# Side-chain choices in a nanobody against an HNH nuclease domain

Our starting design is a nanobody that rests all three binding loops (CDRs) on an HNH nuclease domain-containing protein from Bacteroidota. Every structure and outcome here reflects a computed view of the interface, not a laboratory measurement.

Target: MIPETHGSYAGLILHPKWKSKRKEIIERDNHRCIICSSKKGLQVHHRQYHFIYATKKFKVPWDYDNSLLITLCSKCHSRGHSKFKVPSLII

Starting design: QLQLVESGGGLVQAGGSMRLSCAASRNIINYVMGWHRQAPGKQRELVAKIFLGFIYYADSVKGRFTISRDNTKNTVYLQMNSLKVEDTAVYYCAAKDLLNGRTYWGQGTQVTVSS

Predicted complex (target, then binder):
């Protein structure tokens, strides 16, 4: 059974490596939501999470290929959350 | 090296319909695909975008235009209904690569709406 994603990510989003990755993705996305182009309320979201079976832990949030991360505003994120679930893959 | 080829443009009477196609030279799953247009003397403007299940339309086309895609054919479509003279423009297909952030453009296809 795959456990609930990223409750443990709360401390990791303060990590310098996450801050660096987040900045990289926002710059790639021209500081705009990739869907509606809004500049407000931007967050970086994973398109999928990877659960490492051997360690029983999810990968740290910065250890993902750039194509698996996207910049969304809060409105587009809320709409996407209600329409799509982010998959978790066992590795 | 992603190449995009638009087709389906032409002359249409106001109130009419037209479908544009954009064939991509490779798989488009990791691209944010979109349509832009440029009318004479104006700047290029976003018309619609599609990525996975997310779709965006400019206010000027909501309810009249529909963007869709077929990943098996690497093709994006723009169905344009209830066309108006102000929809006259060159329509460009665009693809934003989520790996590196670069945008690729097609050559454009002319849409002319006559009254």
């Amino acid at each position: 059974m795959i456990p609930e994603t990223h409750g443990s990510y709360a401390g990791l989003i303060l990590h310098p490596k996450w801050k660096s990755k987040r900045k990289e993705i926002i710059e790639r996305d021209n500081h705009r939501c990739i869907i509606c182009s809004s500049k407000k309320g931007l967050q970086v979201h994973h398109r999928q999470y990877h659960f490492i079976y051997a360690t029983k832990k999810f990968k740290v949030p910065w250890d993902y290929d750039n194509s698996l991360l996207i910049t969304l505003c809060s409105k587009c994120h809320s709409r996407g959350h209600s329409k799509f679930k982010v998959p978790s893959l066992i590795i | 090296q992603l190449q995009l080829v638009e087709s389906g443009g032409g002359l249409v009477q106001a109130g009419g319909s037209m479908r544009l196609s954009c064939a991509a030279s490779r798989n488009i799953i990791n691209y944010v695909m979109g349509w832009h247009r440029q009318a004479p003397g104006k700047q290029r403007e976003l018309v619609a975008k599609i990525f996975l299940g997310f779709i965006y339309y400019a206010d000027s086309v909501k309810g009249r235009f529909t963007i869709s895609r077929d990943n098996t054919k690497n093709t994006v479509y723009l169905q344009m209904n209830s066309l108006k003279v102000e929809d006259t423009a060159v329509y460009y297909c665009a693809a934003k690569d989520l790996l590196n952030g670069r945008t690729y453009w097609g050559q454009g296809t002319q849409v002319t709406v006559s009254s």

Numbering runs sequentially along each chain, not by an antibody scheme. CDR2 covers a hydrophobic patch formed by target Ile34, Ile35 and Ile70, while CDR1 reaches target Arg47 and CDR3 meets target Arg28 and Ser67. Each round mutates the baseline, meaning the best design so far.

## Round 1: Leu98Gln

Leu98 in CDR3 lies against target Arg28, Ser67 and Ile70, and its backbone hydrogen-bonds to that arginine. The predicted effect of Leu98Gln on binding is a large reduction. No reliable pose emerges, but a polar amide probably suits this partly hydrophobic site poorly.

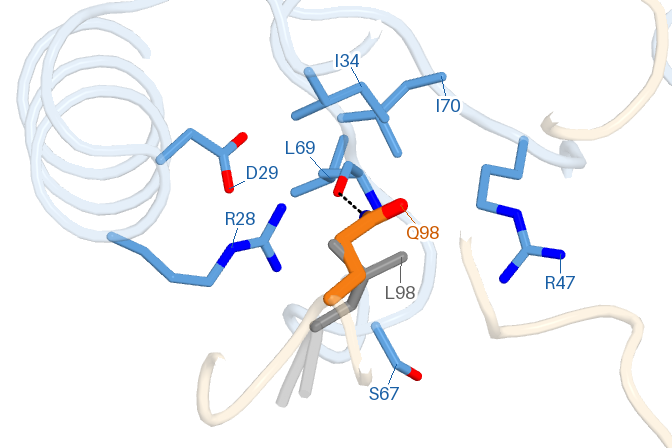
Leu98Gln near target Arg28, Ser67 and Ile70, with the old side chain gray, the new one orange and target residues blue. Only one of the repeated predictions is pictured each time, with dashes for its possible hydrogen bonds; the text counts only contacts that most of the models share.

## Round 2: Asn30Tyr and Ile55Val

Asn30 in CDR1 hydrogen-bonds to target Arg47, and Ile55 in CDR2 grazes target Ile35. With both mutations, predicted affinity falls sharply. The binder cannot be placed confidently. Tyrosine may disrupt the hydrogen bond, but either mutation could be responsible.

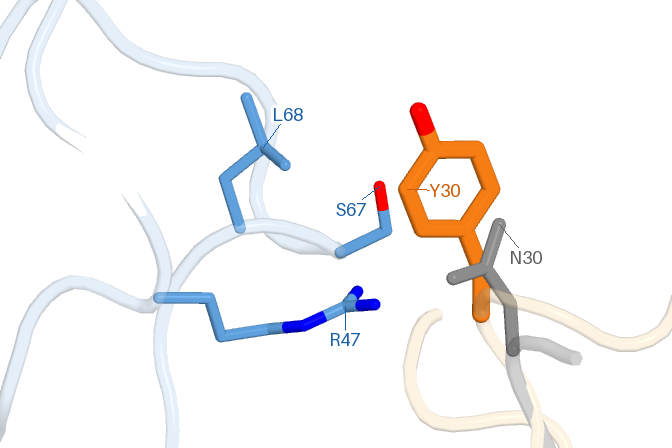
Asn30Tyr beside target Arg47, Ser67 and Leu68.

## Round 3: Val32Ala

Val32 in CDR1 rests on target Ile34. Modelled binding under Val32Ala is impaired. The pose is uncertain, though alanine is plausibly too short to maintain that hydrophobic contact.

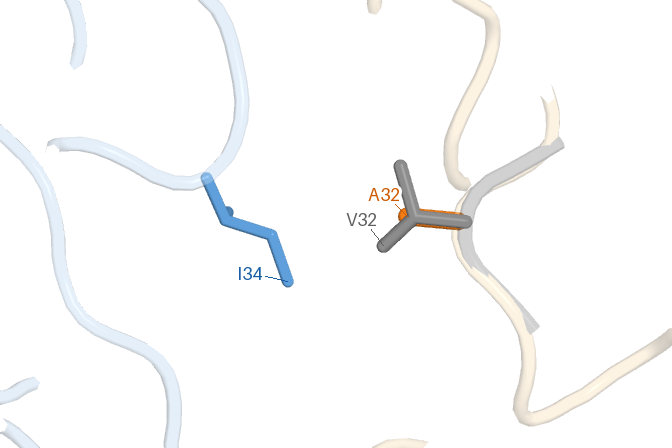
Val32Ala beside target Ile34.

## Round 4: Phe54Tyr and Lys96Leu

Phe54 in CDR2 contacts target Ile35 and Gly80, while Lys96 in CDR3 hydrogen-bonds to the target's Asn30 and Arg28 backbone. The computed verdict is detrimental, with no dependable pose. Leucine cannot supply lysine's side-chain hydrogen bonds, and tyrosine's hydroxyl may be costly to bury; we cannot separate these effects.

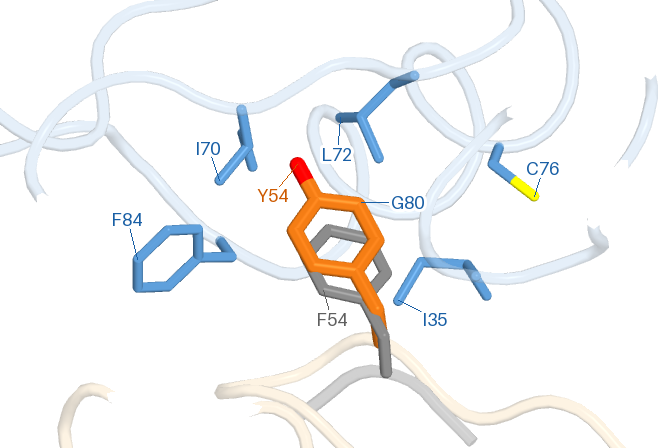
Phe54Tyr among target Ile35, Leu72 and Gly80.

## Round 5: Phe51Leu and Leu99Arg

Phe51 in CDR2 sits against target Ile34, Arg47 and Ile70. Leu99 in CDR3 skims target Arg28 and Asp65 through Ser67. The predicted hold is tighter, and this pair enters the baseline.

Leu51 keeps target Ile70, and Arg99 meets target Ser67. Target Arg47 gains a hydrogen bond to the binder's Ile29 backbone and packing from binder Leu98. The smaller Leu51 may let the loops settle, although neither mutation is tested alone.

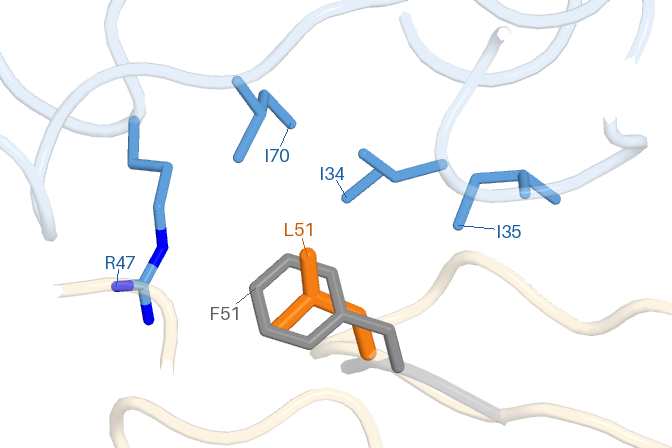
Phe51Leu among target Ile34, Arg47 and Ile70.

## Round 6: Val32Ile and Gly53Tyr

Binder Val32 now only brushes target Ile34, and Gly53 in CDR2 hardly reaches target Lys83 and Phe84. As a result of these mutations, predicted affinity is lost. Ile32 presses on target Ile34 and Tyr53 on target Phe84, but binder Lys96 loses its hydrogen bond to target Arg28. Added bulk may displace CDR3.

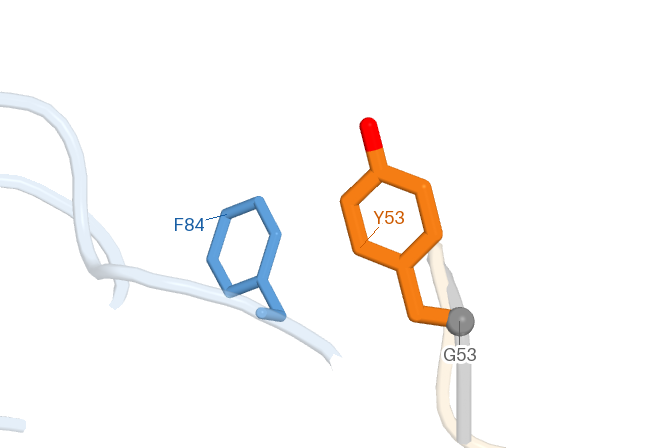
Gly53Tyr beside target Phe84.

## Round 7: Val32Phe

Binder Val32, in light contact with target Ile34, now changes alone. The expected effect on binding is a reduction. Phe32 covers target Ile34 and Ile35, and binder Phe54 reaches target Ile70, yet the same Lys96 bond disappears. Since alanine also fares worse, the site seems to prefer valine's size.

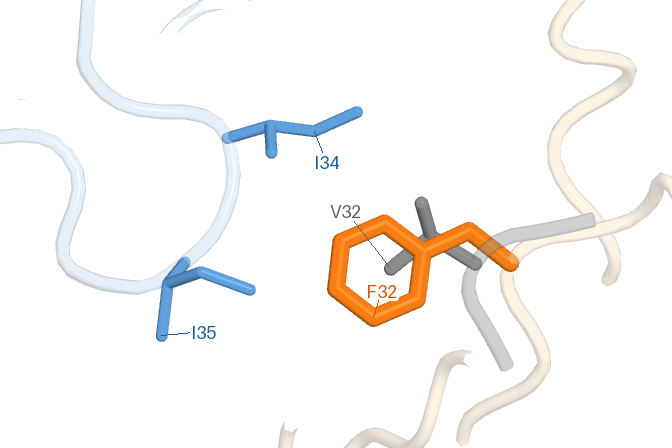
Val32Phe beside target Ile34 and Ile35.

## Round 8: Leu52Tyr and Gly53Tyr

In CDR2, Leu52 grazes target Arg47, and Gly53 skims target Lys83 and Phe84. Predicted affinity roughly matches the baseline, which stays. Tyr52 packs against and hydrogen-bonds to target Arg47, while Tyr53 meets target Gly80 and Phe84. These added contacts do not explain the unchanged outcome.

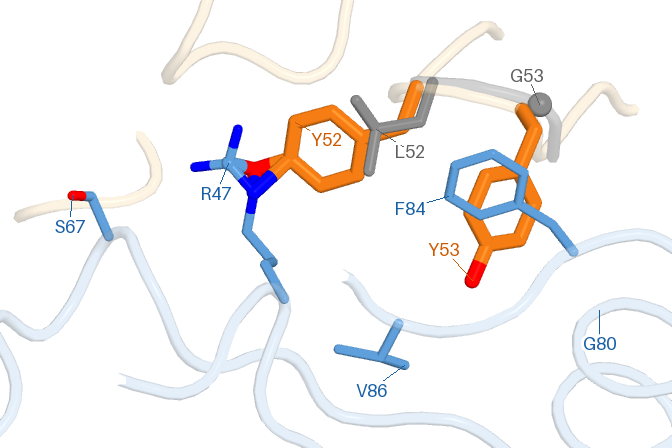
Leu52Tyr and Gly53Tyr near target Arg47, Gly80 and Phe84.

## Round 9: Ile55Leu and Arg99Gln

Binder Ile55 scarcely contacts target Ile35, and binder Arg99 leans on target Ser67. Modelled binding is improved, so both mutations carry forward. Leu55 remains peripheral, while the Gln99 backbone hydrogen-bonds to target Asn66. That bond may help, but it does not require glutamine, and credit remains unassigned.

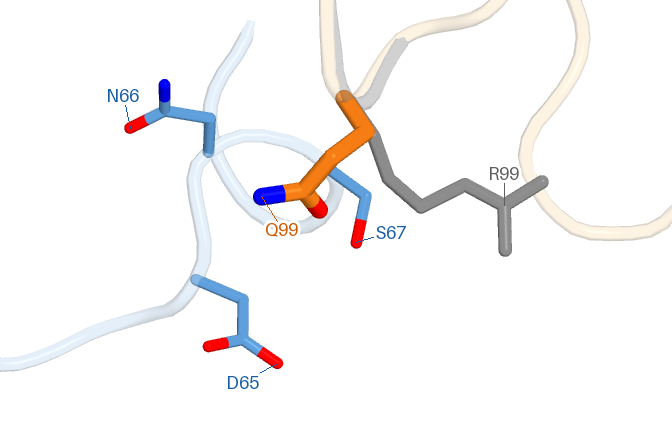
Arg99Gln beside target Asp65, Asn66 and Ser67.

## Round 10: Phe54Leu and Gly101Arg

Binder Phe54 nestles among target Ile35, Leu72 and Gly80, and Gly101 in CDR3 brushes target Arg28. The computed verdict is strongly detrimental. Without a reliable pose, we can only suspect lost aromatic packing, lost glycine flexibility or repulsion between the arginines.

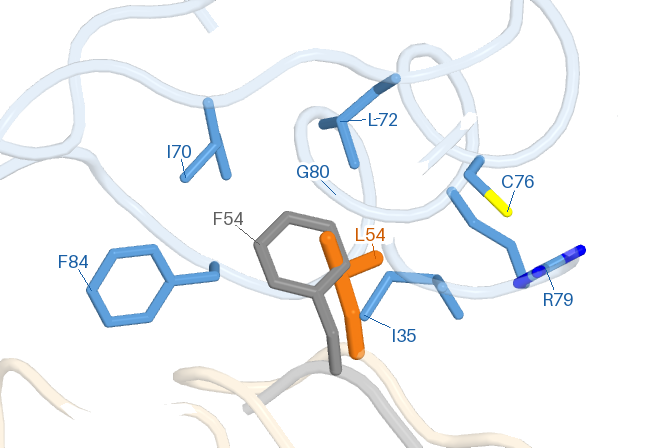
Phe54Leu among target Ile35, Leu72 and Gly80.

## Round 11: Lys49Ile

Lys49 in CDR2 hydrogen-bonds to the backbone of target Ile34 and lies along target Ile35. With Lys49Ile, the predicted hold is far looser.

Isoleucine keeps the packing but lacks the amine, which probably anchors the pose. Binder Ile29 and Asn30 lose their bonds to target Arg47, and binder Tyr56 leaves target Cys36. New contacts from binder Leu46, Leu51 and Leu52 apparently cannot compensate.

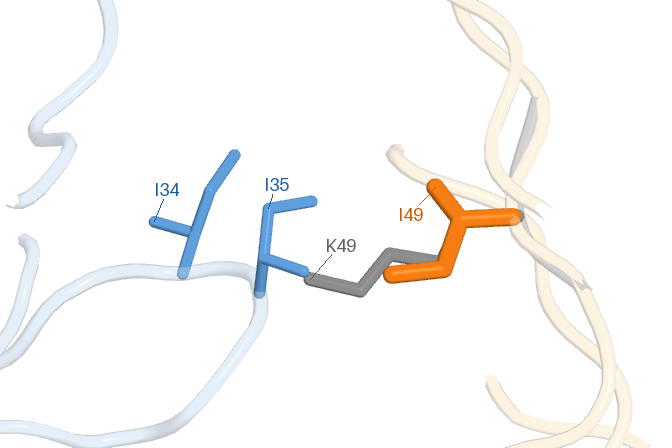
Lys49Ile near target Ile34 and Ile35, with the old binder overlaid on the new pose.

## Round 12: Tyr56Phe and Gly101Ile

Tyr56 in CDR2 covers target Ile35 and Cys36, while binder Gly101 just reaches target Arg28. Much predicted affinity is lost, and no trustworthy pose remains. The missing hydroxyl could matter, or position 101 may tolerate little bulk, which would also fit round 10.

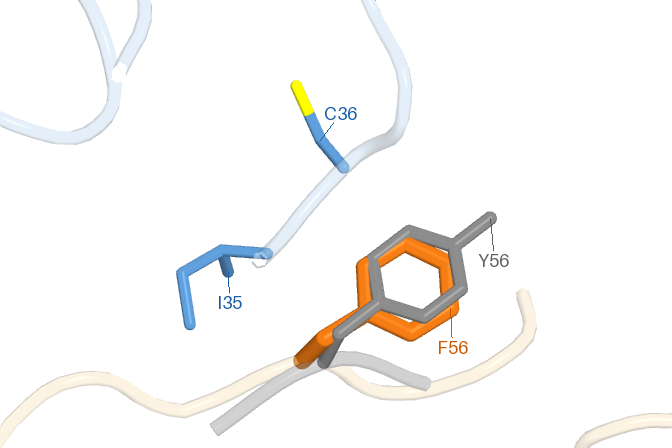
Tyr56Phe beside target Ile35 and Cys36.

## Round 13: Leu52Asp

In the current baseline, binder Leu52 rests on target Phe84. The predicted effect of Leu52Asp is a large improvement, making this the new baseline.

Asp52 forms a salt bridge with target Arg47, and binder Phe54 gains contact with target His45. Charge pairing is the likely reason: uncharged tyrosine reaches the same arginine in round 8, alongside Gly53Tyr, without a net benefit.

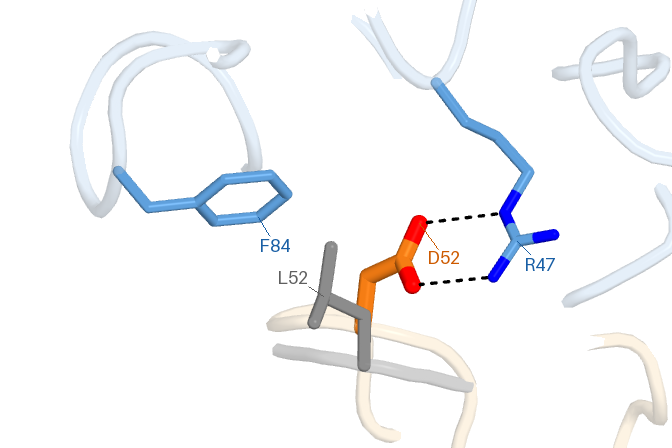
Leu52Asp near target Arg47 and Phe84.

## Round 14: Ile29Tyr and Asp52Glu

Ile29 in CDR1 hydrogen-bonds through its backbone to target Arg47, the salt-bridge partner of binder Asp52. Computed affinity stays about level, and neither mutation is kept. Both interactions survive, and Tyr29 adds packing on that arginine and a hydrogen bond to target Gln48. Binder Lys96 loses its bond to target Arg28, perhaps offsetting the gains.

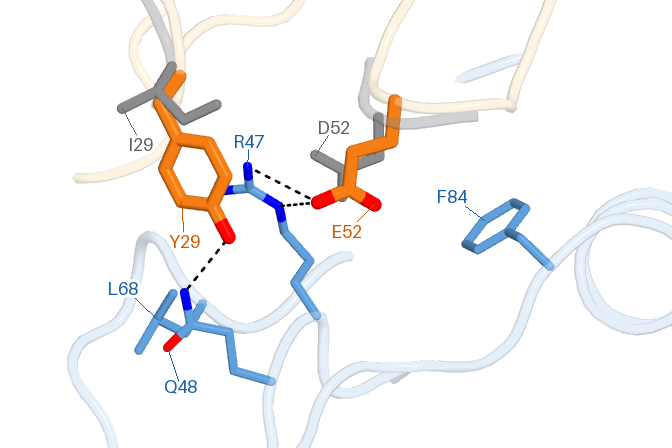
Ile29Tyr and Asp52Glu near target Arg47, Gln48 and Phe84.

## Round 15: Leu51Trp

Binder Leu51 fits against target Arg47 and Ile70. Modelled binding under Leu51Trp is severely impaired. Tryptophan additionally reaches target Ile34 and Ile35, but binder Ile29 loses its hydrogen bond and binder Phe54 leaves target His45 and Leu72. The large ring probably pushes other contacts apart, consistent with round 5.

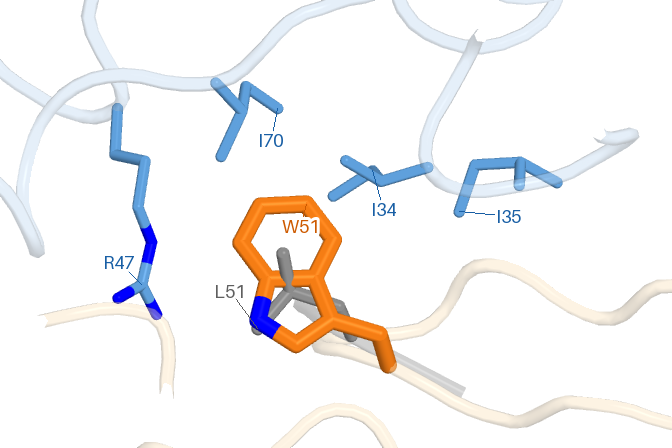
Leu51Trp among target Ile34, Ile35, Arg47 and Ile70.

## Round 16: Gln99Arg

Binder Gln99 now only skirts target Arg28 and Asp65 through Ser67. The computed verdict on Gln99Arg is inconsequential, so glutamine stays. Arginine makes similarly faint contact. This hints that Ile55Leu matters in round 9, although the baseline has since changed.

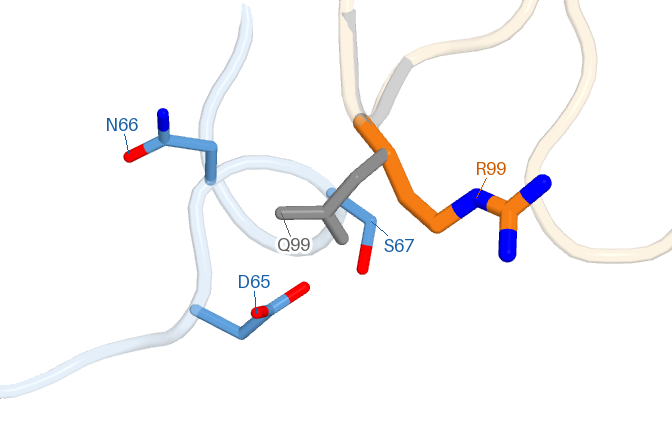
Gln99Arg beside target Asp65, Asn66 and Ser67.

## Round 17: Asp52Glu and Leu98Val

Binder Asp52 pairs with target Arg47, while binder Leu98 contacts target Arg28, Arg47, Ser67 and Ile70. The predicted hold is looser.

Glu52 keeps the salt bridge and reaches target Phe84, but Val98 no longer packs against either arginine. Other contacts shift both ways, including loss of the binder's Lys96 bond. Glutamate appears tolerated in round 14, so the shorter valine is the likelier cause, though it is not isolated.

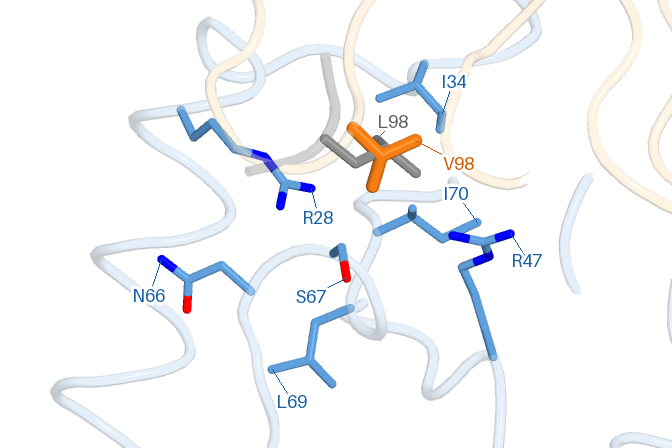
Leu98Val among target Arg28, Arg47, Ser67 and Ile70.

## What the predictions favor

The best design carries Phe51Leu, Leu52Asp, Ile55Leu and Leu99Gln. Its interface is confidently modelled, and its predicted binding is far better than that of the start.

Final design: QLQLVESGGGLVQAGGSMRLSCAASRNIINYVMGWHRQAPGKQRELVAKILDGFLYYADSVKGRFTISRDNTKNTVYLQMNSLKVEDTAVYYCAAKDLQNGRTYWGQGTQVTVSS

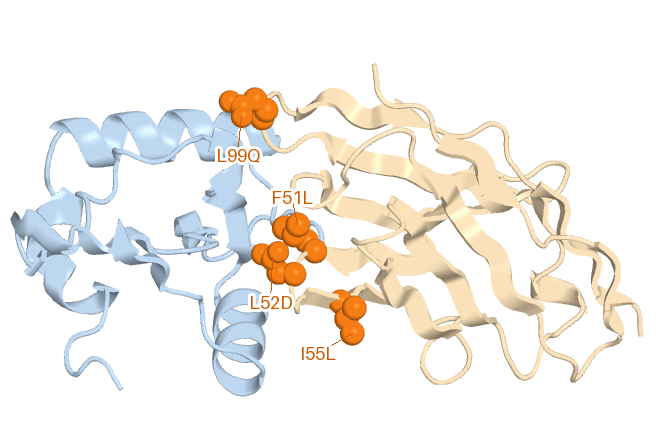
The final complex, with the target pale blue, the binder pale orange and side chains that differ from the start as orange spheres.

The predictions favor a binder that surrounds target Arg47, offering an acidic side chain at position 52 and hydrogen bonds from Asn30 and the backbone at 29. For the target's hydrophobic surface, they favor binder leucines at 51 and 98 and valine at 32, with Lys49 bonding to the target backbone. Binder Phe54, Tyr56, Lys96 and Gly101 also look worth keeping, although their evidence, like that for Asn30, comes from paired mutations.

On the binder, the predictions argue against glutamine or probably a shorter side chain at 98, tryptophan at 51, resizing 32 and removing the amine at 49. Extra packing seems to offer little here when it displaces existing hydrogen bonds.